The target was universal stress family protein 5, or possibly one domain of it: MYKHILIPIDGSARAYAGLAQGLGLASALGASVTVLTVYSAFRPTSMETVHLEGVHTEYEREATESARSYLSQAAAQADAAGVPCTTEMRESNNPAQTIIDVAMTQGCDLIAMASRGHGGLAAVLLGSQTQKVMAHSTLPVIVYR

The starting binder was an antibody Fv with these VH and VL chains: VH: QVQLVQSGAEVKKPGSSVKVSCKASGGSISKHRFSWVRQAPGQGLEWMGWISLLYGKINYAQKFQGRVIITADESSNTAYMELNSLKSEDTAVYYCAKKSLPFDESSNSVHIRGFDIWGQGTMVTVSS VL: DIVLTQTPLSLPVSLGDQASISCRSSQSLLFGKGNNFLHWYLQKPGQSPKLLIYKASNRASGVPDRFSGSGSGTDFTLKISRVEAEDLGVYFCSQDVNGGPITFGAGTKLELK

A model of the two together, with the target as the first chain:
């Protein structure tokens, strides 16, 4: 029986739908959750942007403010569901590996995450981060569609 | 910040019922989980149950199962606790309480805390 | 239900003393790495309980730094480095590790000798 579930979120509507499903599962199992958001490190796309110190500072401020908002909303949902919750924020350009690493360090025994659908045709394809987590995780992964 | 204001003290006879109200201000009850906690004179605290309107869930402590009814009314922004078949042992102060969810910049996380928002309490006296 | 056992039940002190209160849980309150779902409250006569420490060691807003919490798993301690008159009252530990049922210790009365 699973006791500690990692639920990654990125602020998208799909991620919050997955969070609601993951919280429903945690509630049914009597499990606790860790909610994780990963934001990208500042990565200049050209040499010109490397020289703009103010752009880097403003990016980091906006990214962390968004992450804080995502985690605050997720914590509110977990509390309303009666699910014990902690939150984590990470800066990384490798979200999939970060998800796996945080799940291991937080003592999670399950990863629960949303899939990404593809427009138009197939709901069977997974988003790139979900595919990478499934490929590299030694923990069980549940994917919500 | 959410504030919780409860209904006034009540004196009841054994076998009757009491319904205590808890009106929230500074936030909607539809987004909050509210707990009821009581304290008999000179005694410790007892959790009675909680309600979450967002998830349509109610959880009762086993001791009170079958005697307590916890409800909420979104239109009045008020939660209620009703305790039936009152006995003298039910003489207590009844509190509503909730948790706040502050973001902690030092840990870069939100910690769901213990109860940091309490109503003022409602004394219910059960006597013949 | 998870049982919380507080010791002592009564703690007579002089102002300026250090005070220490223990809370033991019948089950581990630890989630993951370092997340202990144990909280401490102070209740003064005629008042609602006031949160002092959440998740074992975090001071709530407005709580003086003479209050500290420590412990993990099943054993927890609240310390007051220098007791002041405003610190007198009854201290409760509480747990919410399972999202319910929530339980409380029986209380420790901090009172003058």
């Amino acid at each position: 029986m699973y006791k500690h579930i990692l639920i990654p979120i990125d602020g998208s509507a799909r991620a919050y739908a997955g969070l609601a499903q993951g919280l429903g599962l945690a509630s049914a199992l009597g499990a606790s959750v860790t909610v994780l958001t990963v934001y990208s490190a500042f990565r200049p796309t050209s040499m010109e942007t490397v020289h703009l110190e103010g752009v880097h500072t403003e990016y980091e401020r906006e990214a962390t403010e968004s992450a804080r908002s995502y985690l605050s909303q997720a914590a509110a949902q977990a509390d309303a569901a009666g699910v014990p919750c902690t939150t984590e924020m990470r800066e990384s350009n490798n979200p999939a590996q970060t998800i796996i690493d945080v799940a291991m360090t937080q003592g999670c025994d399950l990863i629960a995450m949303a899939s990404r659908g593809h427009g138009g045709l197939a709901a069977v394809l997974l988003g790139s981060q979900t595919q990478k987590v499934m490929a590299h995780s030694t923990l069980p992964v549940i994917v919500y569609r | 910040q959410v504030q919780l204001v409860q209904s006034g003290a009540e004196v009841k006879k054994p076998g009757s019922s009491v319904k205590v109200s808890c009106k929230a201000s500074g936030g909607s009850i539809s987004k909050h989980r509210f707990s009821w906690v009581r304290q008999a004179p000179g005694q410790g605290l007892e959790w009675m149950g909680w309600i979450s309107l967002l998830y349509g869930k109610i959880n009762y402590a086993q001791k009170f199962q079958g005697r307590v009814i916890i409800t909420a009314d979104e239109s009045s922004n008020t939660a209620y606790m009703e305790l039936n078949s009152l006995k003298s042992e039910d003489t207590a102060v009844y509190y509503c309480a909730k948790k706040s969810l502050p973001f902690d910049e030092s840990s870069n996380s939100v910690h769901i805390r213990g109860f940091d928002i309490w109503g003022q309490g409602t004394m219910v006296t059960v006597s013949s | 239900d998870i049982v919380l056992t507080q010791t002592p039940l009564s703690l007579p002190v002089s102002l300026g003393d250090q005070a220490s209160i223990s809370c033991r849980s019948s089950q581990s309150l630890l989630f993951g790495k370092g997340n202990n779902f144990l909280h401490w409250y102070l209740q003064k006569p005629g008042q609602s309980p006031k949160l002092l420490i959440y998740k074992a060691s975090n001071r709530a807003s407005g709580v003086p730094d003479r209050f500290s919490g420590s412990g993990s798993g099943t054993d927890f301690t609240l310390k007051i480095s220098r007791v002041e008159a405003e610190d007198l009252g009854v201290y409760f530990c509480s747990q919410d590790v399972n999202g319910g049922p929530i339980t409380f210790g029986a209380g420790t009365k901090l009172e003058l000798k």

The site centred on an alanine-rich target helix, from Arg68 to Ala81, and the turn and strand that follow it. VH CDR-H1 and CDR-H2 covered the end of the helix, CDR-H3 lay between helix and strand, and VL CDR-L1 reached the neighbouring strands and loops. Antibody residues are marked VH or VL and numbered sequentially along each chain; unmarked residues belong to the target. The structures and effects on binding described here are computed estimates, and none was measured.

Trial 1, VH p.Tyr55Phe in CDR-H2, was expected to reduce affinity. The tyrosine had hydrogen-bonded to the Gln77 backbone while resting against Gln77, Ala80 and Ala81, whereas the variant could not be placed reliably. Since phenylalanine lacks only the hydroxyl, that bond probably helped to position the ring.

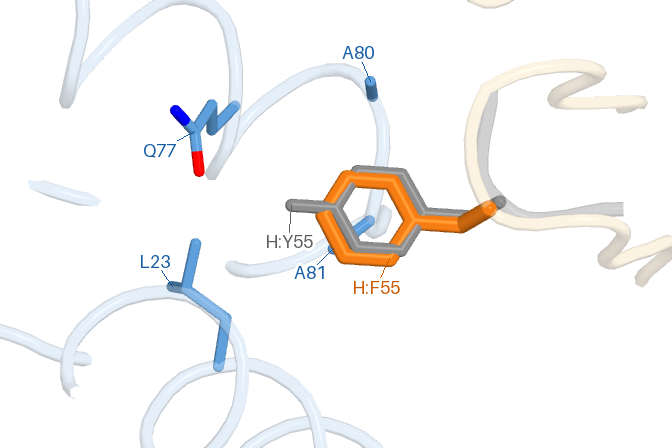
VH p.Tyr55Phe, with the old side chain in gray, the new one in orange and target residues Leu23, Gln77, Ala80 and Ala81 in blue. These views use one predicted model apiece and draw its polar contacts as dashes; the text follows the consensus of the predictions, so the two can differ.

With VL p.Phe31Lys in CDR-L1, trial 2 raised predicted affinity and became the baseline. The phenylalanine had lain against His4, Ser32, Val33 and Thr86; lysine kept only Ser32 but hydrogen-bonded to the Gly30 backbone. VL Lys33 also gained a main-chain bond with Gln106, while VH Glu105 and VL Asn35 lost some packing. This largely polar edge seemed to suit a flexible donor better than an aromatic ring.

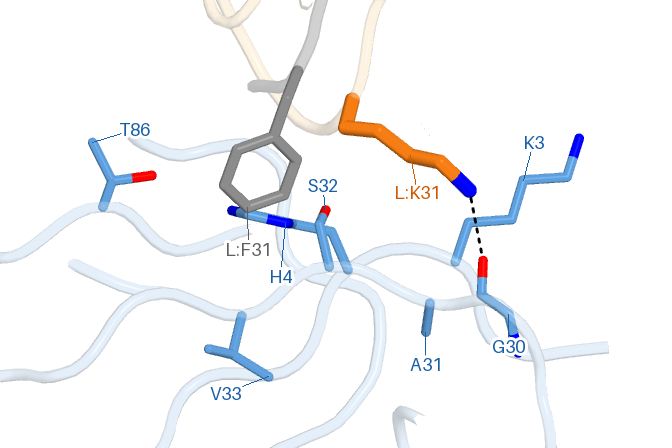
VL p.Phe31Lys beside His4, Gly30, Ser32, Val33 and Thr86.

In trial 3, VL p.Asn98Val in CDR-L3 lowered predicted affinity sharply and left the pose uncertain. The asparagine had only grazed Gly30, Gly82 and Pro84, so contacts hardly explained the result. A branched, nonpolar residue may have disturbed the loop itself.

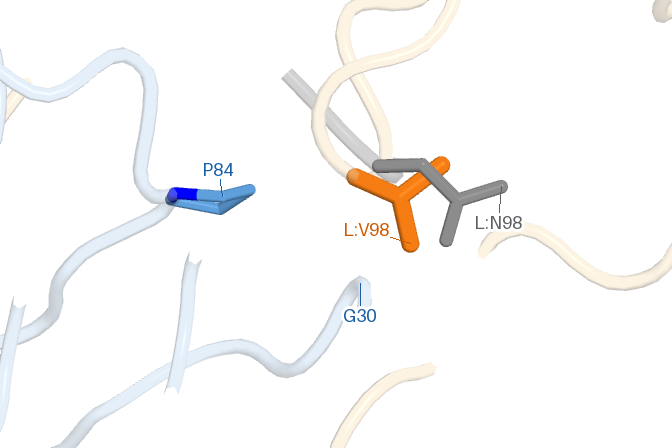
VL p.Asn98Val with Gly30 and Pro84.

Trial 4 paired VH p.Arg33Asn in CDR-H1 with VH p.Tyr55Val, and predicted affinity fell. Asparagine preserved the arginine's bond to the Asp79 backbone but lost its salt bridge with that residue and its contact with Gly82. The short valine reached only Ala81, and the VL Lys31 bond to Gly30 disappeared. Either substitution could have been responsible.

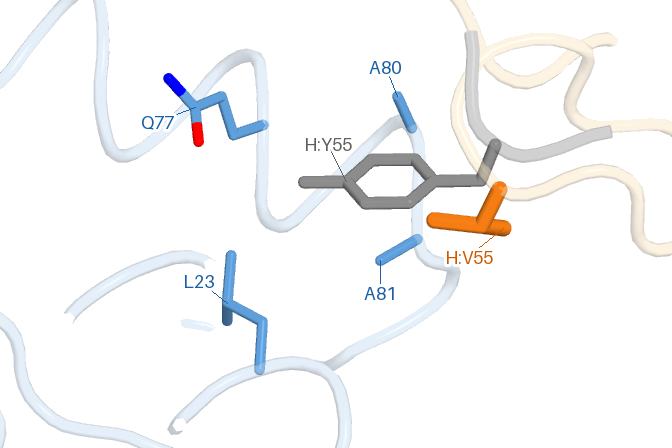
VH p.Tyr55Val with Gln77, Ala80 and Ala81.

The CDR-H3 substitutions of trial 5, VH p.Phe103Glu and VH p.Val110Thr, were expected to reduce affinity greatly. The phenylalanine had covered Arg68 and Met89, but glutamate merely brushed Ser72, and the salt bridge from VH Glu105 to Arg68 was lost. Threonine retained the valine's main-chain bond to Thr87 without its packing against Leu71, Ser72, Ala75 and Thr87. Polar groups apparently made poor replacements for this hydrophobic cover.

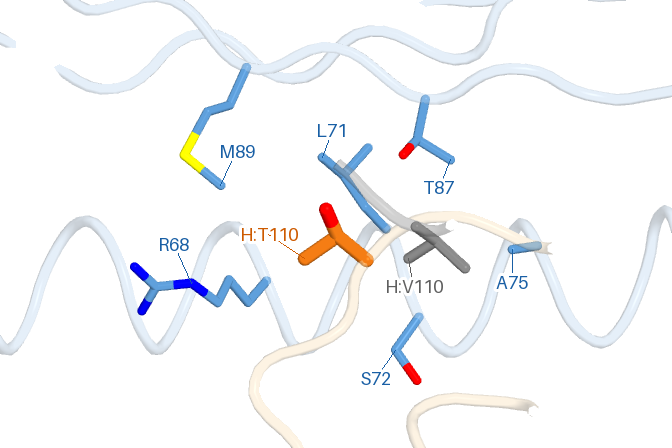
VH p.Val110Thr among Leu71, Ser72, Ala75 and Thr87.

Trial 6 combined VH p.Leu101Lys in CDR-H3 with VL p.Gly32Ile in CDR-L1, and predicted affinity dropped steeply. The leucine had rested on Ala76 and Asp79, and the glycine had skimmed His4, Gln106 and Gly107. No dependable pose emerged, so a misplaced charge and a crowded loop both remained possible causes.

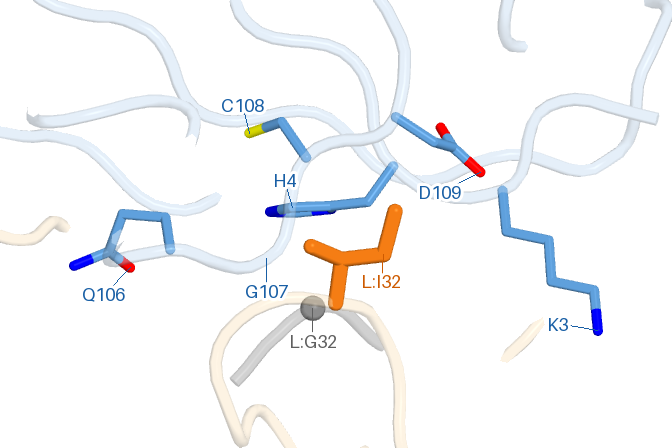
VL p.Gly32Ile, laid onto the baseline pose, near His4, Gln106 and Gly107.

For trial 7, VH p.Tyr55Lys with VL p.Gly99Leu in CDR-L3, predicted affinity was far lower and the placement unresolved. Lysine removed the ring that had covered Ala80 and Ala81, while leucine added bulk where glycine had just reached Gly82 and Pro84. Their effects could not be separated.

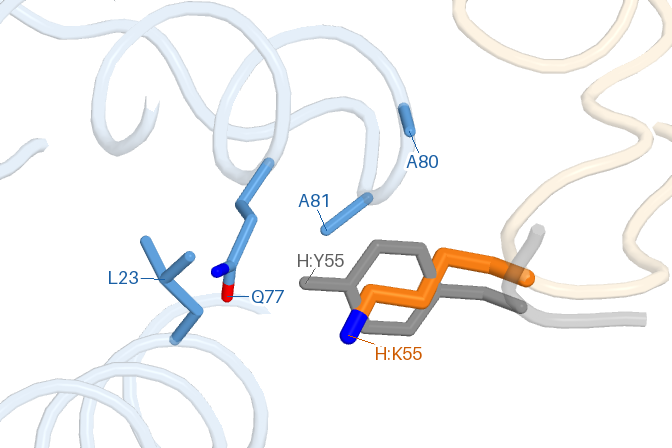
VH p.Tyr55Lys near Gln77, Ala80 and Ala81.

VH p.Ser52Glu in CDR-H2 and VL p.Gly32Asp, in trial 8, brought a large fall in predicted affinity, with no trustworthy pose. The serine had sat against Ala80 and donated a hydrogen bond to its backbone. Glutamate is longer and cannot normally donate that bond, and carbonyls at a helix end would disfavour its charge, although the aspartate may also have contributed.

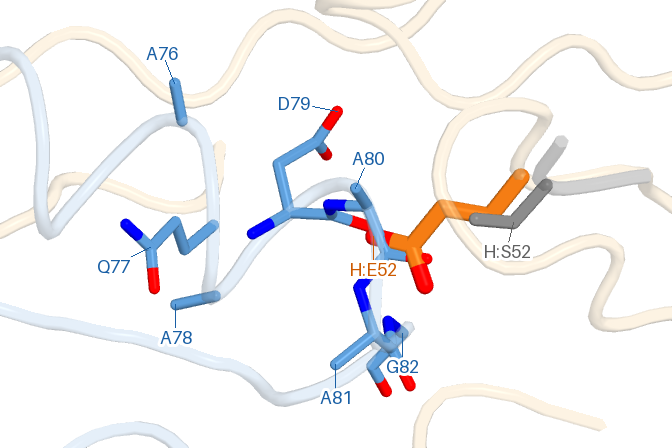
VH p.Ser52Glu, laid onto the baseline pose, by Asp79, Ala80, Ala81 and Gly82.

Trial 9, VH p.Leu101Met with VL p.Gly32Ser, was expected to reduce affinity. Methionine kept Ala76 and Asp79 and added Ala75, and serine now lay against His4, but VL Lys33 lost its packing and main-chain bond with Gln106. That bond may have depended on a loop shape that glycine allowed, though neither substitution was tried alone.

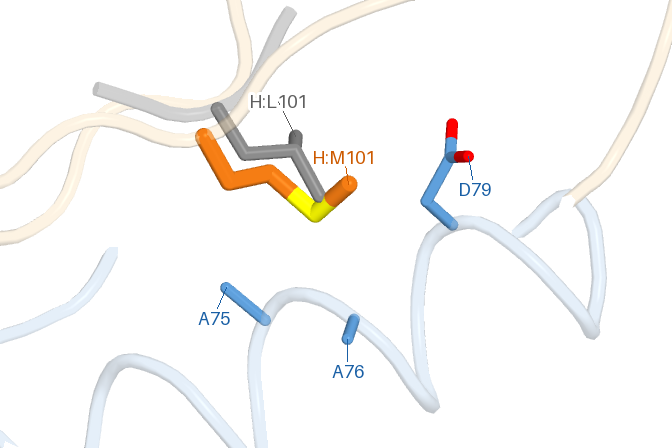
VH p.Leu101Met against Ala75, Ala76 and Asp79.

In trial 10, VH p.Tyr55Leu and VL p.Lys31Asn cut predicted affinity heavily, and the complex could not be modelled with confidence. Both side chains that were replaced had bonded to the target backbone, at Gln77 and Gly30 respectively. Leucine has no side-chain donor, and asparagine may have been too short.

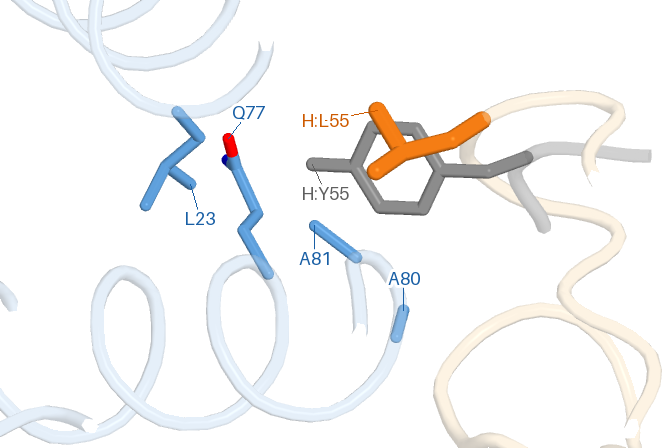
VH p.Tyr55Leu beside Gln77, Ala80 and Ala81.

Trial 11 made the single substitution VH p.Val110Leu, and predicted affinity fell a long way. The valine had fitted among Leu71, Ser72, Ala75 and Thr87, whereas leucine yielded no settled pose. Hydrophobicity alone seemed insufficient: a compact, beta-branched residue probably suited both the space and the extended backbone that bonded to Thr87.

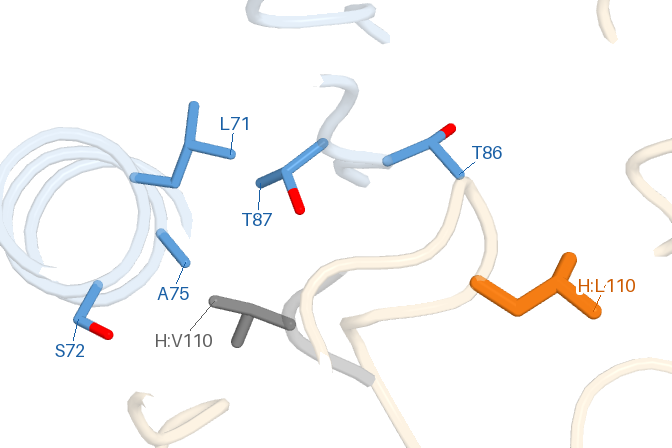
VH p.Val110Leu, laid onto the baseline pose, with Leu71, Ser72, Ala75 and Thr87.

Together, VH p.Tyr55His and VH p.Phe103Asn in trial 12 were expected to reduce affinity severely. Histidine still covered Ala80 and Ala81 but missed Gln77, and asparagine left Met89 and scarcely reached Arg68. VH Leu101, VH Asn108 and VH Val110 also lost packing, although VL Asn35 regained Thr86. Removing the phenyl ring may have loosened CDR-H3 more widely.

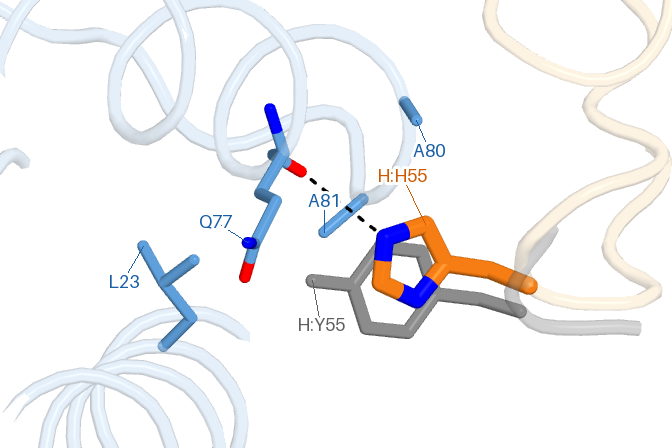
VH p.Tyr55His with Gln77, Ala80 and Ala81.

Trial 13 introduced VH p.Tyr55Asp and, in CDR-L2, VL p.Lys55Ile; predicted affinity declined. In place of the tyrosine's bond and packing, aspartate managed only a glancing contact with Ala80. Isoleucine lost the lysine's faint contacts with Cys85 and Thr86, and VH Ile112 came away from Ala75. The tyrosine looked the likelier loss, given its larger part in the interface.

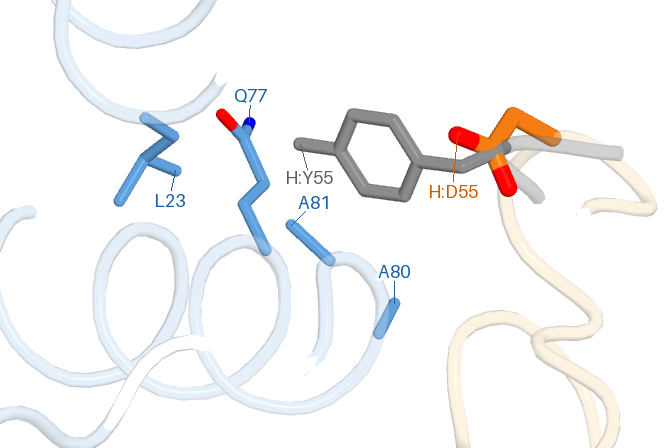
VH p.Tyr55Asp near Gln77, Ala80 and Ala81.

When trial 14 combined VH p.Glu105Asp with VH p.Val110Leu, both in CDR-H3, predicted affinity fell markedly. The shorter acid lost the salt bridge to Arg68, and leucine gave up the valine's packing and main-chain bond, only brushing Thr86 and Thr87. The pose shifted, breaking the VH Ser52 bond to Ala80 and the VH contacts with Gly82. Gains such as a salt bridge from VH Lys99 to Asp79 evidently did not compensate.

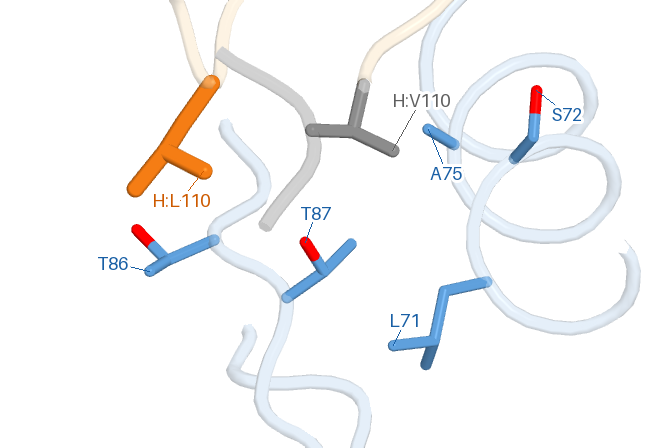
VH p.Val110Leu among Leu71, Ala75, Thr86 and Thr87.

Trial 15, VH p.Ile112Phe in CDR-H3 with VL p.Asn98Arg, was expected to enhance affinity, and both substitutions entered the baseline. Phenylalanine kept the isoleucine's contacts with Ala75 and Cys85 and added Ala78 and Asp79, though VH Val110 lost Leu71 and Ser72. The arginine stayed peripheral, near Gly82 and Pro84. Fuller packing between helix and strand was a plausible explanation, but the pairing left it unproven.

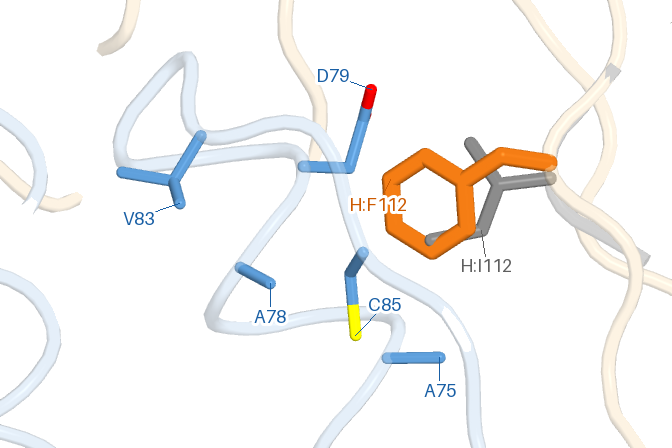
VH p.Ile112Phe against Ala75, Ala78, Asp79 and Cys85.

In trial 16, VH p.Leu54Trp in CDR-H2 and VH p.Phe112Met increased predicted affinity, and the pair was carried forward. Where leucine had touched only Ala80, tryptophan spread over Ala76, Gln77 and Ala80, as might be expected of a broad ring on an alanine-rich face. Methionine exchanged Ala75 for Pro84 while keeping Ala78, Asp79 and Cys85, and the VH Tyr55 bond moved from the backbone of Gln77 to its side chain. Neither substitution could be credited alone.

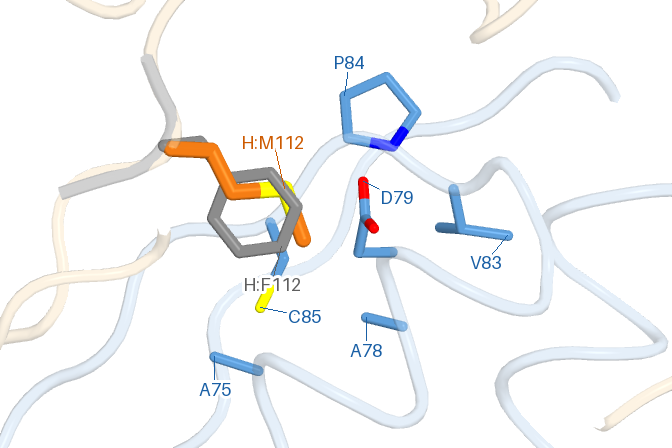
VH p.Phe112Met with Ala75, Ala78, Asp79, Pro84 and Cys85.

Trial 17, VH p.Ser52Ala, lowered predicted affinity substantially. Without the serine's hydroxyl, the bond to the Ala80 backbone was gone, and alanine made no consistent contact with the target. The bonds from VH Tyr55 to Gln77 and from VL Lys31 to Gly30 vanished too, suggesting that this small donor had helped to align the whole interface.

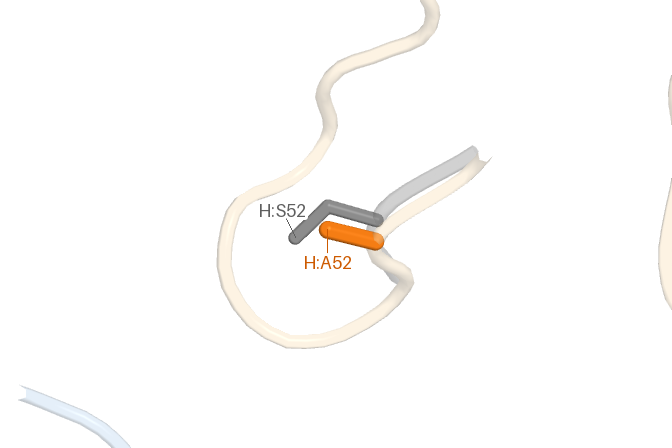
VH p.Ser52Ala, with the old binder laid onto the new pose and no target residue close enough to be drawn.

The best design was that of trial 16, which had a confidently modelled interface and far higher predicted affinity than the start. It carried VH p.Leu54Trp, VH p.Ile112Met, VL p.Phe31Lys and VL p.Asn98Arg: VH: QVQLVQSGAEVKKPGSSVKVSCKASGGSISKHRFSWVRQAPGQGLEWMGWISLWYGKINYAQKFQGRVIITADESSNTAYMELNSLKSEDTAVYYCAKKSLPFDESSNSVHMRGFDIWGQGTMVTVSS VL: DIVLTQTPLSLPVSLGDQASISCRSSQSLLKGKGNNFLHWYLQKPGQSPKLLIYKASNRASGVPDRFSGSGSGTDFTLKISRVEAEDLGVYFCSQDVRGGPITFGAGTKLELK

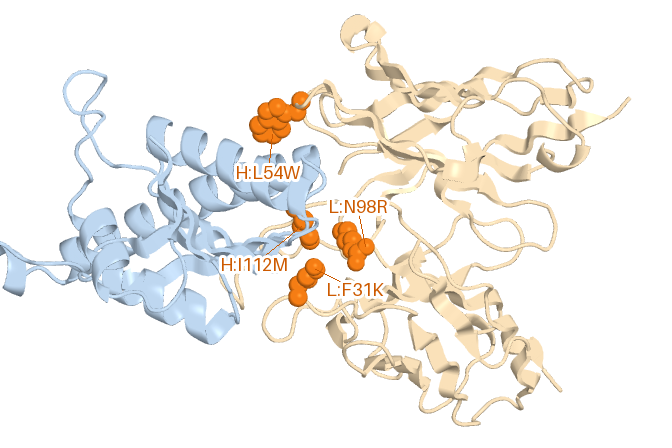
The whole final complex, with the target in pale blue, the binder in pale orange and the side chains that differ from the start as orange spheres.

For this target, the predictions favoured hydrogen-bond donors around the end of the helix and well-fitted hydrophobic side chains along it. Single substitutions gave the clearest support to VH Ser52 at Ala80, VH Tyr55 at Gln77, the compact VH Val110 beside Thr87 and VL Lys31 at Gly30. Paired substitutions pointed less firmly to a broad aromatic at VH 54, a large hydrophobe at VH 112, leucine at VH 101 and phenylalanine at VH 103. They also favoured keeping the salt bridges from VH Arg33 to Asp79 and from VH Glu105 to Arg68.

The changes to avoid, by the same predictions, were removing the hydroxyl at VH 52 or VH 55, lengthening VH 110, putting polar residues at VH 103 or VH 110, and placing valine at VL 98. Glycine appeared the safest choice at VL 32 and VL 99, although those positions were only ever changed alongside others.